Interviewer: The target is a CCHC-type zinc finger protein from Benincaseae: MTTAKEVWDTLQKKYDTEEARLKKYAISQYLRYQMTDDKFVEAQSHEIQKIAHEIISEGMPLDDQFQVAVIIDKLPPLWKDFKNTLRHKTKEFLLESLITRLMIEEEVRKQDKKEEVNAIPKKKPTVVLKSDLKPKGNKMK

The starting minibinder is: DDDDDDDDDAKALKAIFALAMQEFLYQLAKEAKSDDDDDDDEAAFKKFLIELAEKWLEKLAKADS

Computed backbone of the complex, before any changes:
């Protein structure tokens, strides 16, 4: 029985060229990419897509659903709650609609950051509509 | 003269991508297993990602024909 290791070793010997190295590097970049909180998610998502497009242009068709899942998995740590929301809806996204949704969420977060630094939110206080009208009984404080 | 290399090159490229993907799947499986009490949603998502990667590998093998 031929193992994946034996297949791998044979192919490395035969195709250990500079081109094969660059292709392996592109796949590694794509799979190991991790977004950070100090950069815009839009730009990082575009960077992931660029690497994926490069892999596809080399003749390796990446499934759109896989690309969507990778981007969701790689969202930065501060986006954990939003990532969890997307994880339950991964099958509903195309790549383009995911990127649009990320751009919208990032704009919301930019606005929240400004409000936290500068001003009281003046969005309507919707706490009453969220839950029952009873605020947890008779809390003295 | 040198035309028989085209099929071999495409096969080798697909094998290289498949092996890199298998390494990625191995890392995901380790991450999903080592989260005993952590985040069940994250572990389930890692399994979902593994399933998607396996489907991609399957498409790769079919494109070989």

Designer: All structures and binding effects here are model predictions, so experiments might show something different.

Interviewer: The first trial changes the binder's L to S at position 19, in helix 1, and L to P at 49, in helix 2. What happens?

Designer: The starting design has no reliable placement on the target. This variant ranks worse and also lacks one. Proline may disrupt helix 2.

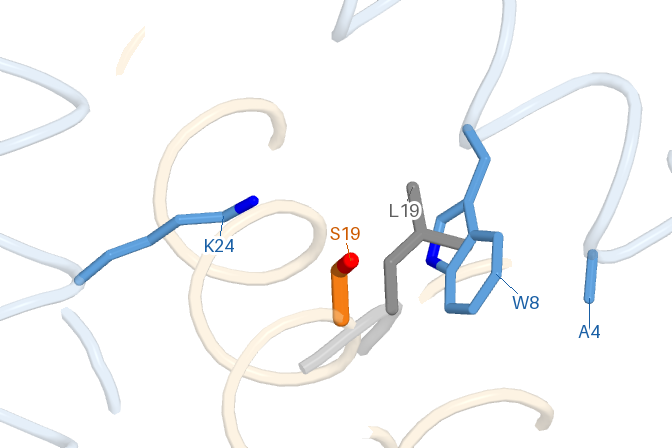
L to S at 19 with target A4, W8 and K24 (old side chain gray, new orange, target blue). In every panel, a dashed line is a polar contact in that particular model; only those that persist from model to model count as bonds in the text.

Interviewer: What about L to A at 49 with L to F at 52?

Designer: Predicted binding is reduced. Neither design docks convincingly, so contacts cannot explain why.

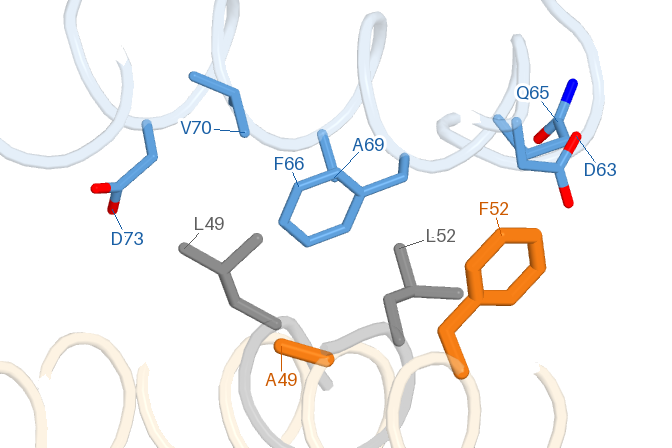
L to A at 49 and L to F at 52, with target Q65, F66 and A69.

Interviewer: And I to M at 16 with D to W at 41?

Designer: This pair, one in each helix, ranks worse. The binding mode remains uncertain.

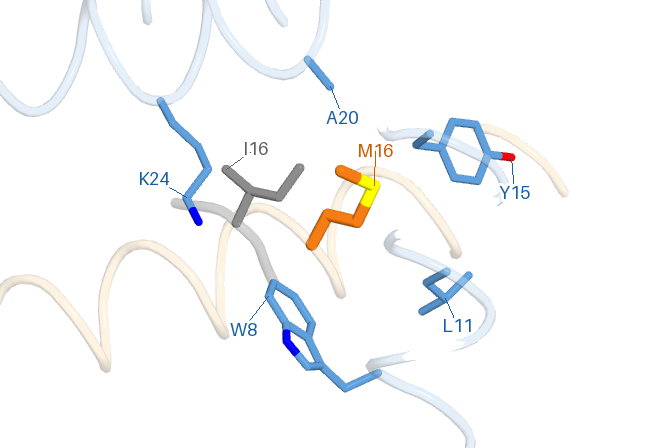
I to M at 16, with target W8, L11 and K24.

Interviewer: L to F at 49, K to E at 59 and L to V at 60?

Designer: These helix 2 mutations are expected to reduce affinity, again without dependable contacts to interpret. The start remains the baseline.

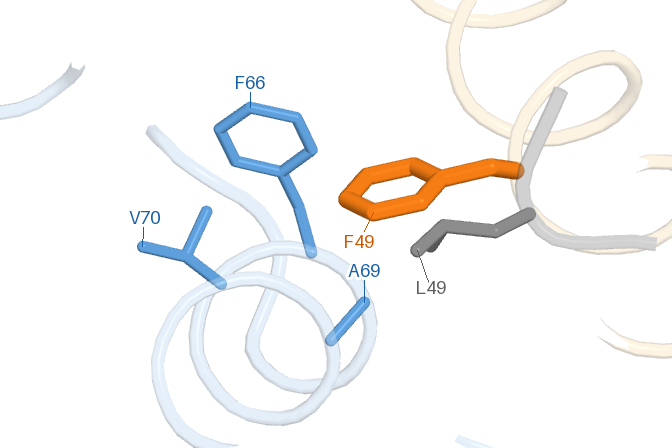
L to F at 49, with target F66, A69 and V70, the old binder overlaid on the new pose.

Interviewer: D to Y at 9 and A to E at 20?

Designer: Predicted binding is improved, and this becomes the baseline. A defined pose emerges: Y9 lies against target L11 and Y15, with a backbone hydrogen bond to the latter. E20 touches target I27 and forms salt bridges with K24 and R32. Aromatic packing and complementary charge may together anchor helix 1.

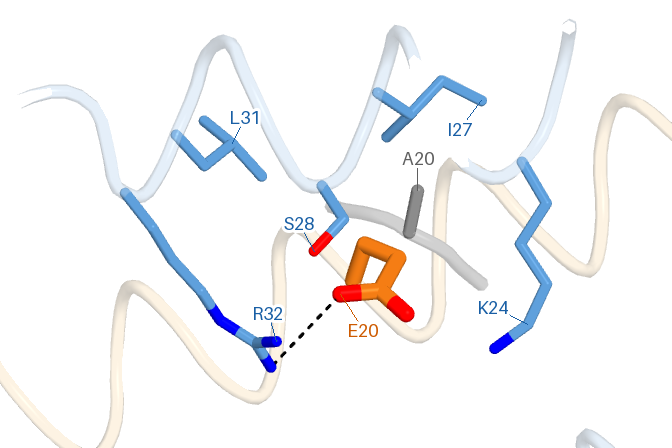
A to E at 20, with target K24, I27 and R32.

Interviewer: What does E to V at 20 do alone?

Designer: It removes the carboxylate that pairs with target K24 and R32. The design ranks worse and its pose becomes uncertain, suggesting that this charge helps position the binder.

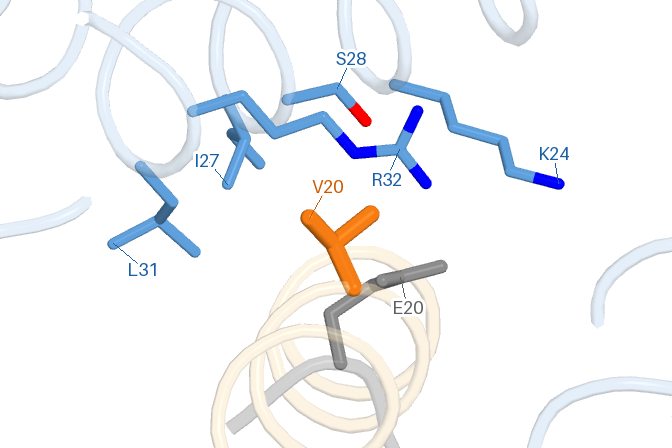
E to V at 20, with target K24, I27 and R32.

Interviewer: A to L at 12 and F to P at 24?

Designer: In the baseline, A12 touches target L11, and F24 meets target L31. Predicted binding is greatly reduced, with no clear pose. Proline inside a helix is a plausible cause, though its effect is not isolated.

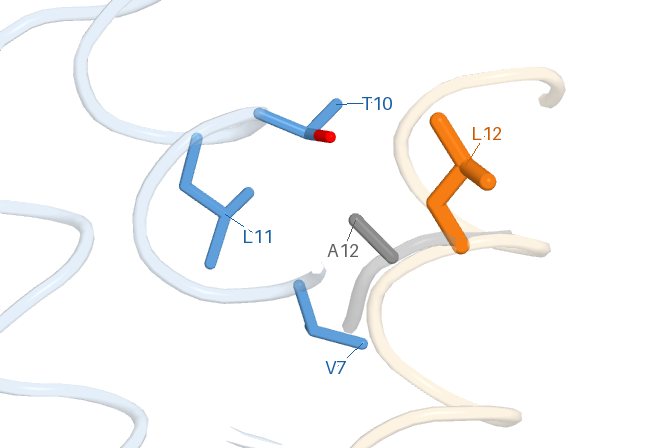
A to L at 12, with target V7, T10 and L11, the variant overlaid on the earlier pose.

Interviewer: D to Q at 5, F to Y at 24 and L to F at 52?

Designer: D5 grazes target K14 and Y15, F24 meets target L31, and L52 rests against target Q65 and F66. The variant ranks worse and cannot be placed reliably, leaving the cause open.

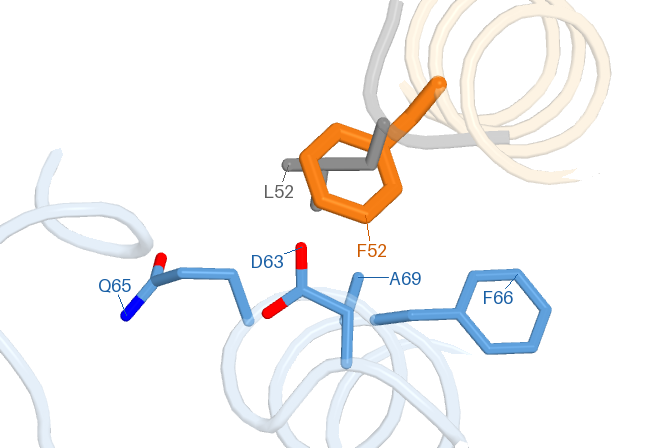
L to F at 52, with target Q65, F66 and A69.

Interviewer: A to Y at 12 with I to F at 16?

Designer: Both old residues touch target L11, and I16 also reaches target V7 and K24. The pair is expected to enhance affinity and is kept. Y12 spreads across target W8, L11, Q12, Y15 and K24, hydrogen bonding to that lysine. F16 meets target W8, K24 and I27.

Nearby, binder D8, A15 and F17 gain contacts, while L19 leaves target A4 and E20 loses its bridge to target K24. The larger rings probably fill this surface better.

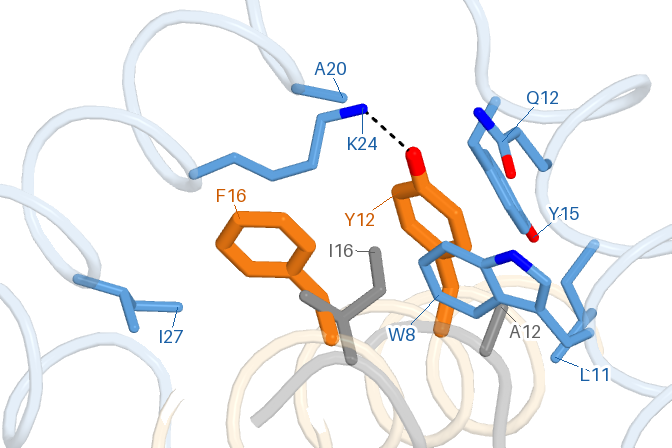
A to Y at 12 and I to F at 16, with target W8, L11, Y15, K24 and I27.

Interviewer: W to Q at 56, in helix 2?

Designer: W56 hydrogen bonds to the backbone of target P61. Glutamine ranks better and joins the baseline. It nestles against target L62, D63 and F66, hydrogen bonding to D63's backbone and side chain, while binder K59 gains packing there. A slimmer side chain that both donates and accepts hydrogen bonds seems to suit this loop.

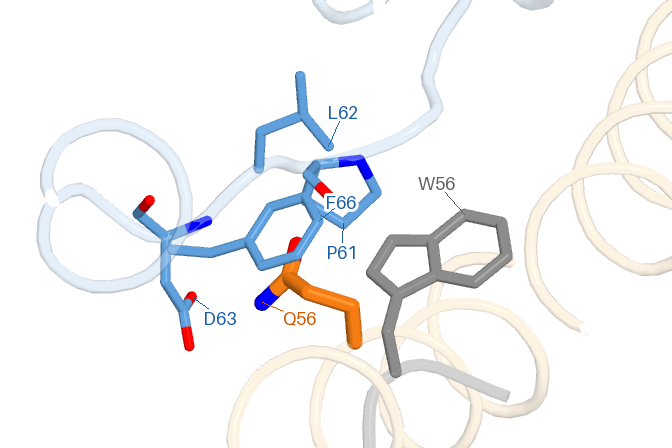
W to Q at 56, with target P61, L62, D63 and F66.

Interviewer: F to A at 17, F to S at 24 and L to K at 60?

Designer: F17 covers target I27, L31, M60 and L62, F24 meets target L31 and F66, and L60 touches target M60. Predicted binding is sharply reduced, and the pose is no longer reliable. Stripping away so much hydrophobic surface is the likely reason.

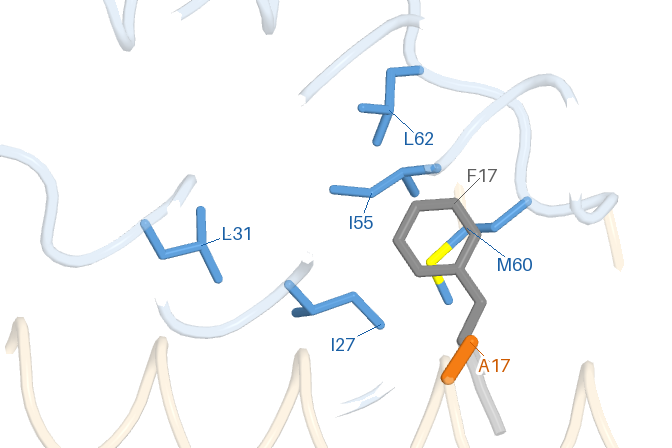
F to A at 17, with target I27, L31, M60 and L62.

Interviewer: L to D at 28 and L to Y at 49?

Designer: L28 only brushes target D73, while L49 sits against target F66, A69 and D73. This ranks far worse. Y49 keeps those contacts and adds target V70, but D28 puts a negative charge beside target D73, and binder F24 loses its packing. Repulsion may contribute.

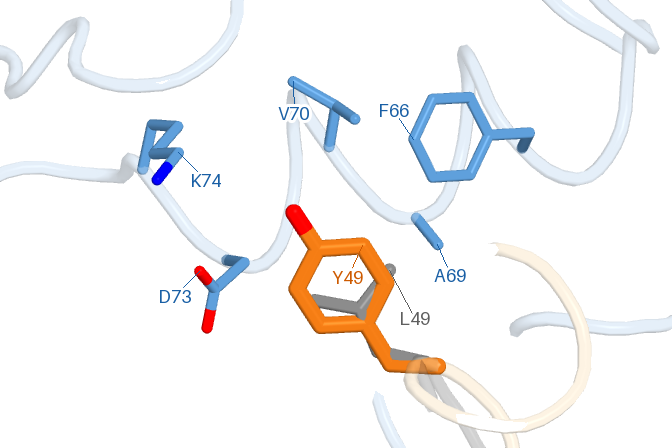
L to Y at 49, with target F66, A69, V70 and D73.

Interviewer: E to Y at 42 and Q to Y at 56?

Designer: E42 lies near the like-charged target D73, and Q56 bonds to target D63. The pair is expected to reduce affinity substantially. Y42 touches target R87, while Y56 bonds to the backbone of target M60 and P61. Binder D8, K59 and L60 all lose contacts. A bulky ring at 56 may unsettle the fit around the loop.

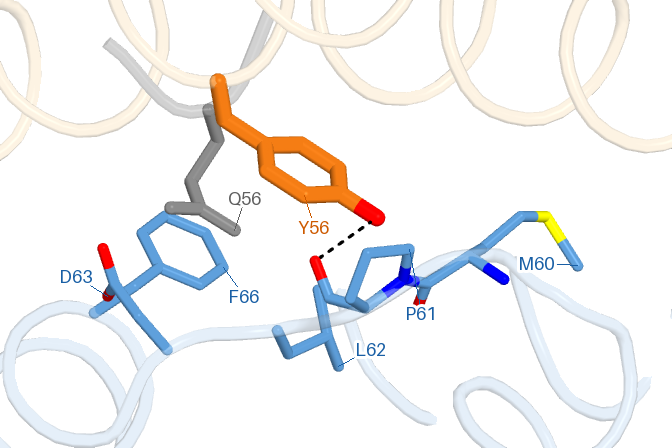
Q to Y at 56, with target M60, P61, L62 and D63.

Interviewer: F to Y at 48?

Designer: F48 leans on target T90 and K91. Predicted binding is essentially unchanged, so phenylalanine stays. Tyrosine retains both contacts and adds a hydrogen bond to target Q65, which may merely replace one with water.

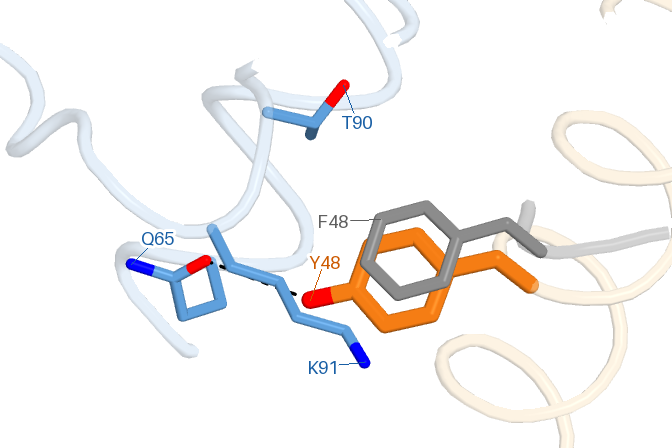
F to Y at 48, with target Q65, T90 and K91.

Interviewer: Y to L at 9, D to Q at 40 and A to I at 44?

Designer: Y9 contacts target Y15 and A20, while D40 and A44 skim target R87. The variant ranks about the same and is not kept. L9 just reaches target A20 and K23, Q40 and I44 make no lasting contact, and binder D5 and K59 lose interactions. The contacts do not explain why this is tolerated.

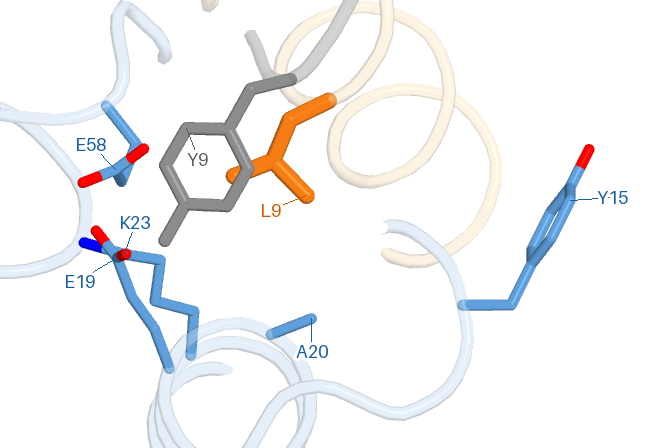
Y to L at 9, with target Y15, A20 and K23.

Interviewer: D to N at 1, K to R at 14 and K to I at 59?

Designer: D1 has no steady partner, binder K14 touches target M60, and K59 forms a salt bridge with target D63. Predicted binding is improved, and all three carry forward. N1 stays free, R14 lies along target G59 and M60 and bonds to G59's backbone, and I59 meets target P61 and D63. Binder K55 takes over the salt bridge, while Q56 loses its packing against target D63. A better grip on the loop may explain the gain, but no single mutation can be credited.

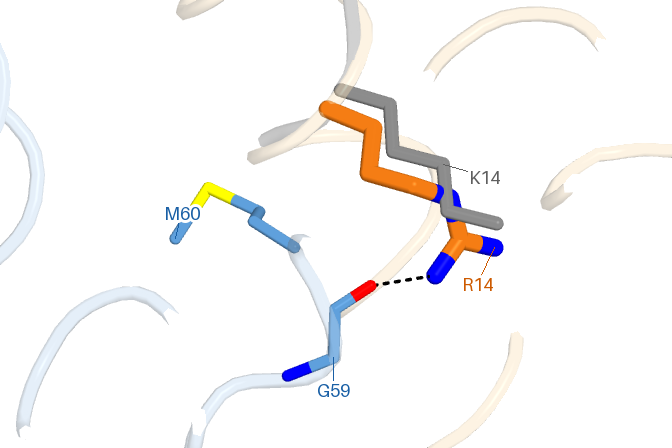
K to R at 14, with target G59 and M60.

Interviewer: L to F at 49, on its own?

Designer: L49 contacts target F66, A69 and D73. The swap leaves predicted binding about unchanged, so leucine stays. The ring adds target V70, apparently fitting without much benefit.

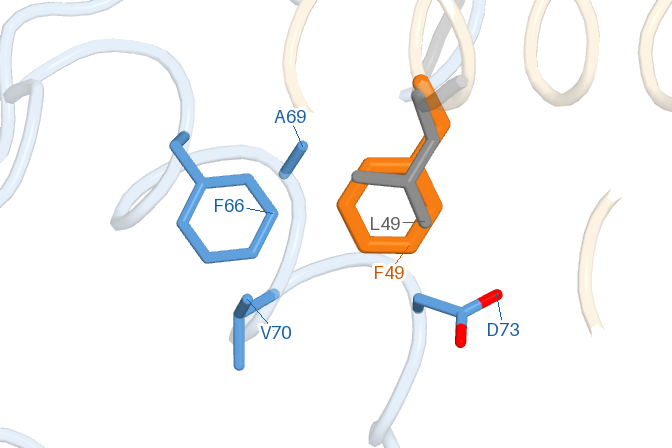
L to F at 49, with target F66, A69, V70 and D73.

Interviewer: K to E at 46 and Q to E at 56?

Designer: K46 pairs with target D73, and Q56 bonds to the backbone of target P61 and D63. The variant ranks worse. E46 has no stable contact. E56 keeps target L62 and the D63 backbone bond but loses P61 and F66, and binder I59 loses contact with D63. Added negative charge probably suits this acidic region poorly.

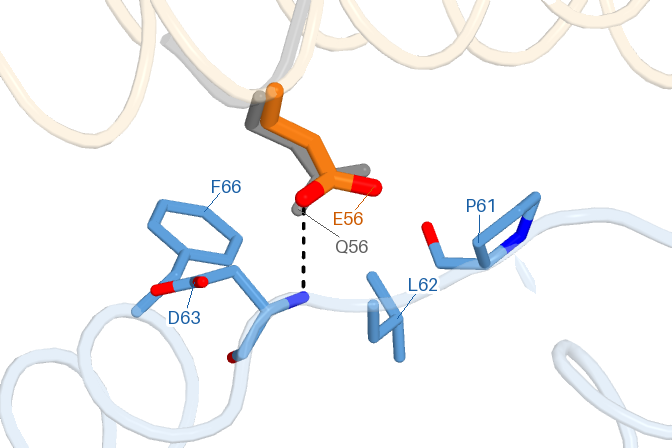
Q to E at 56, with target P61, L62, D63 and F66.

Interviewer: Which design is best overall?

Designer: The one carrying N1, Y9, Y12, R14, F16, E20, Q56 and I59. It ranks far better than the start and has a confidently predicted interface: NDDDDDDDYAKYLRAFFALEMQEFLYQLAKEAKSDDDDDDDEAAFKKFLIELAEKQLEILAKADS

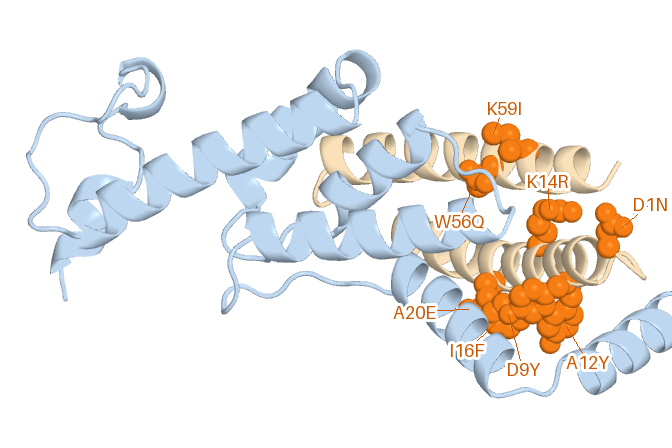
The final complex, with the target pale blue, the binder pale orange and side chains that differ from the start as orange spheres.

Interviewer: What does this target want from a binder?

Designer: On helix 1, the predictions favor aromatics at 12 and 16 near target W8 and K24, and large hydrophobic residues at 17, 21 and 24 around target L31. They favor glutamate at 20, facing target R32, while position 9 appears more tolerant.

At the target's G59 to D63 loop, they favor glutamine at 56, accompanied by arginine at 14, lysine at 55 and isoleucine at 59. Hydrophobic residues at 45, 48, 49 and 52 carry much of helix 2's interface, with lysine at 46 opposite target D73.

The things to avoid, inferred mostly from combined mutations, are prolines within the helices, small or polar replacements in the hydrophobic patch, bulky rings at 56, and added acids near target D63 or D73.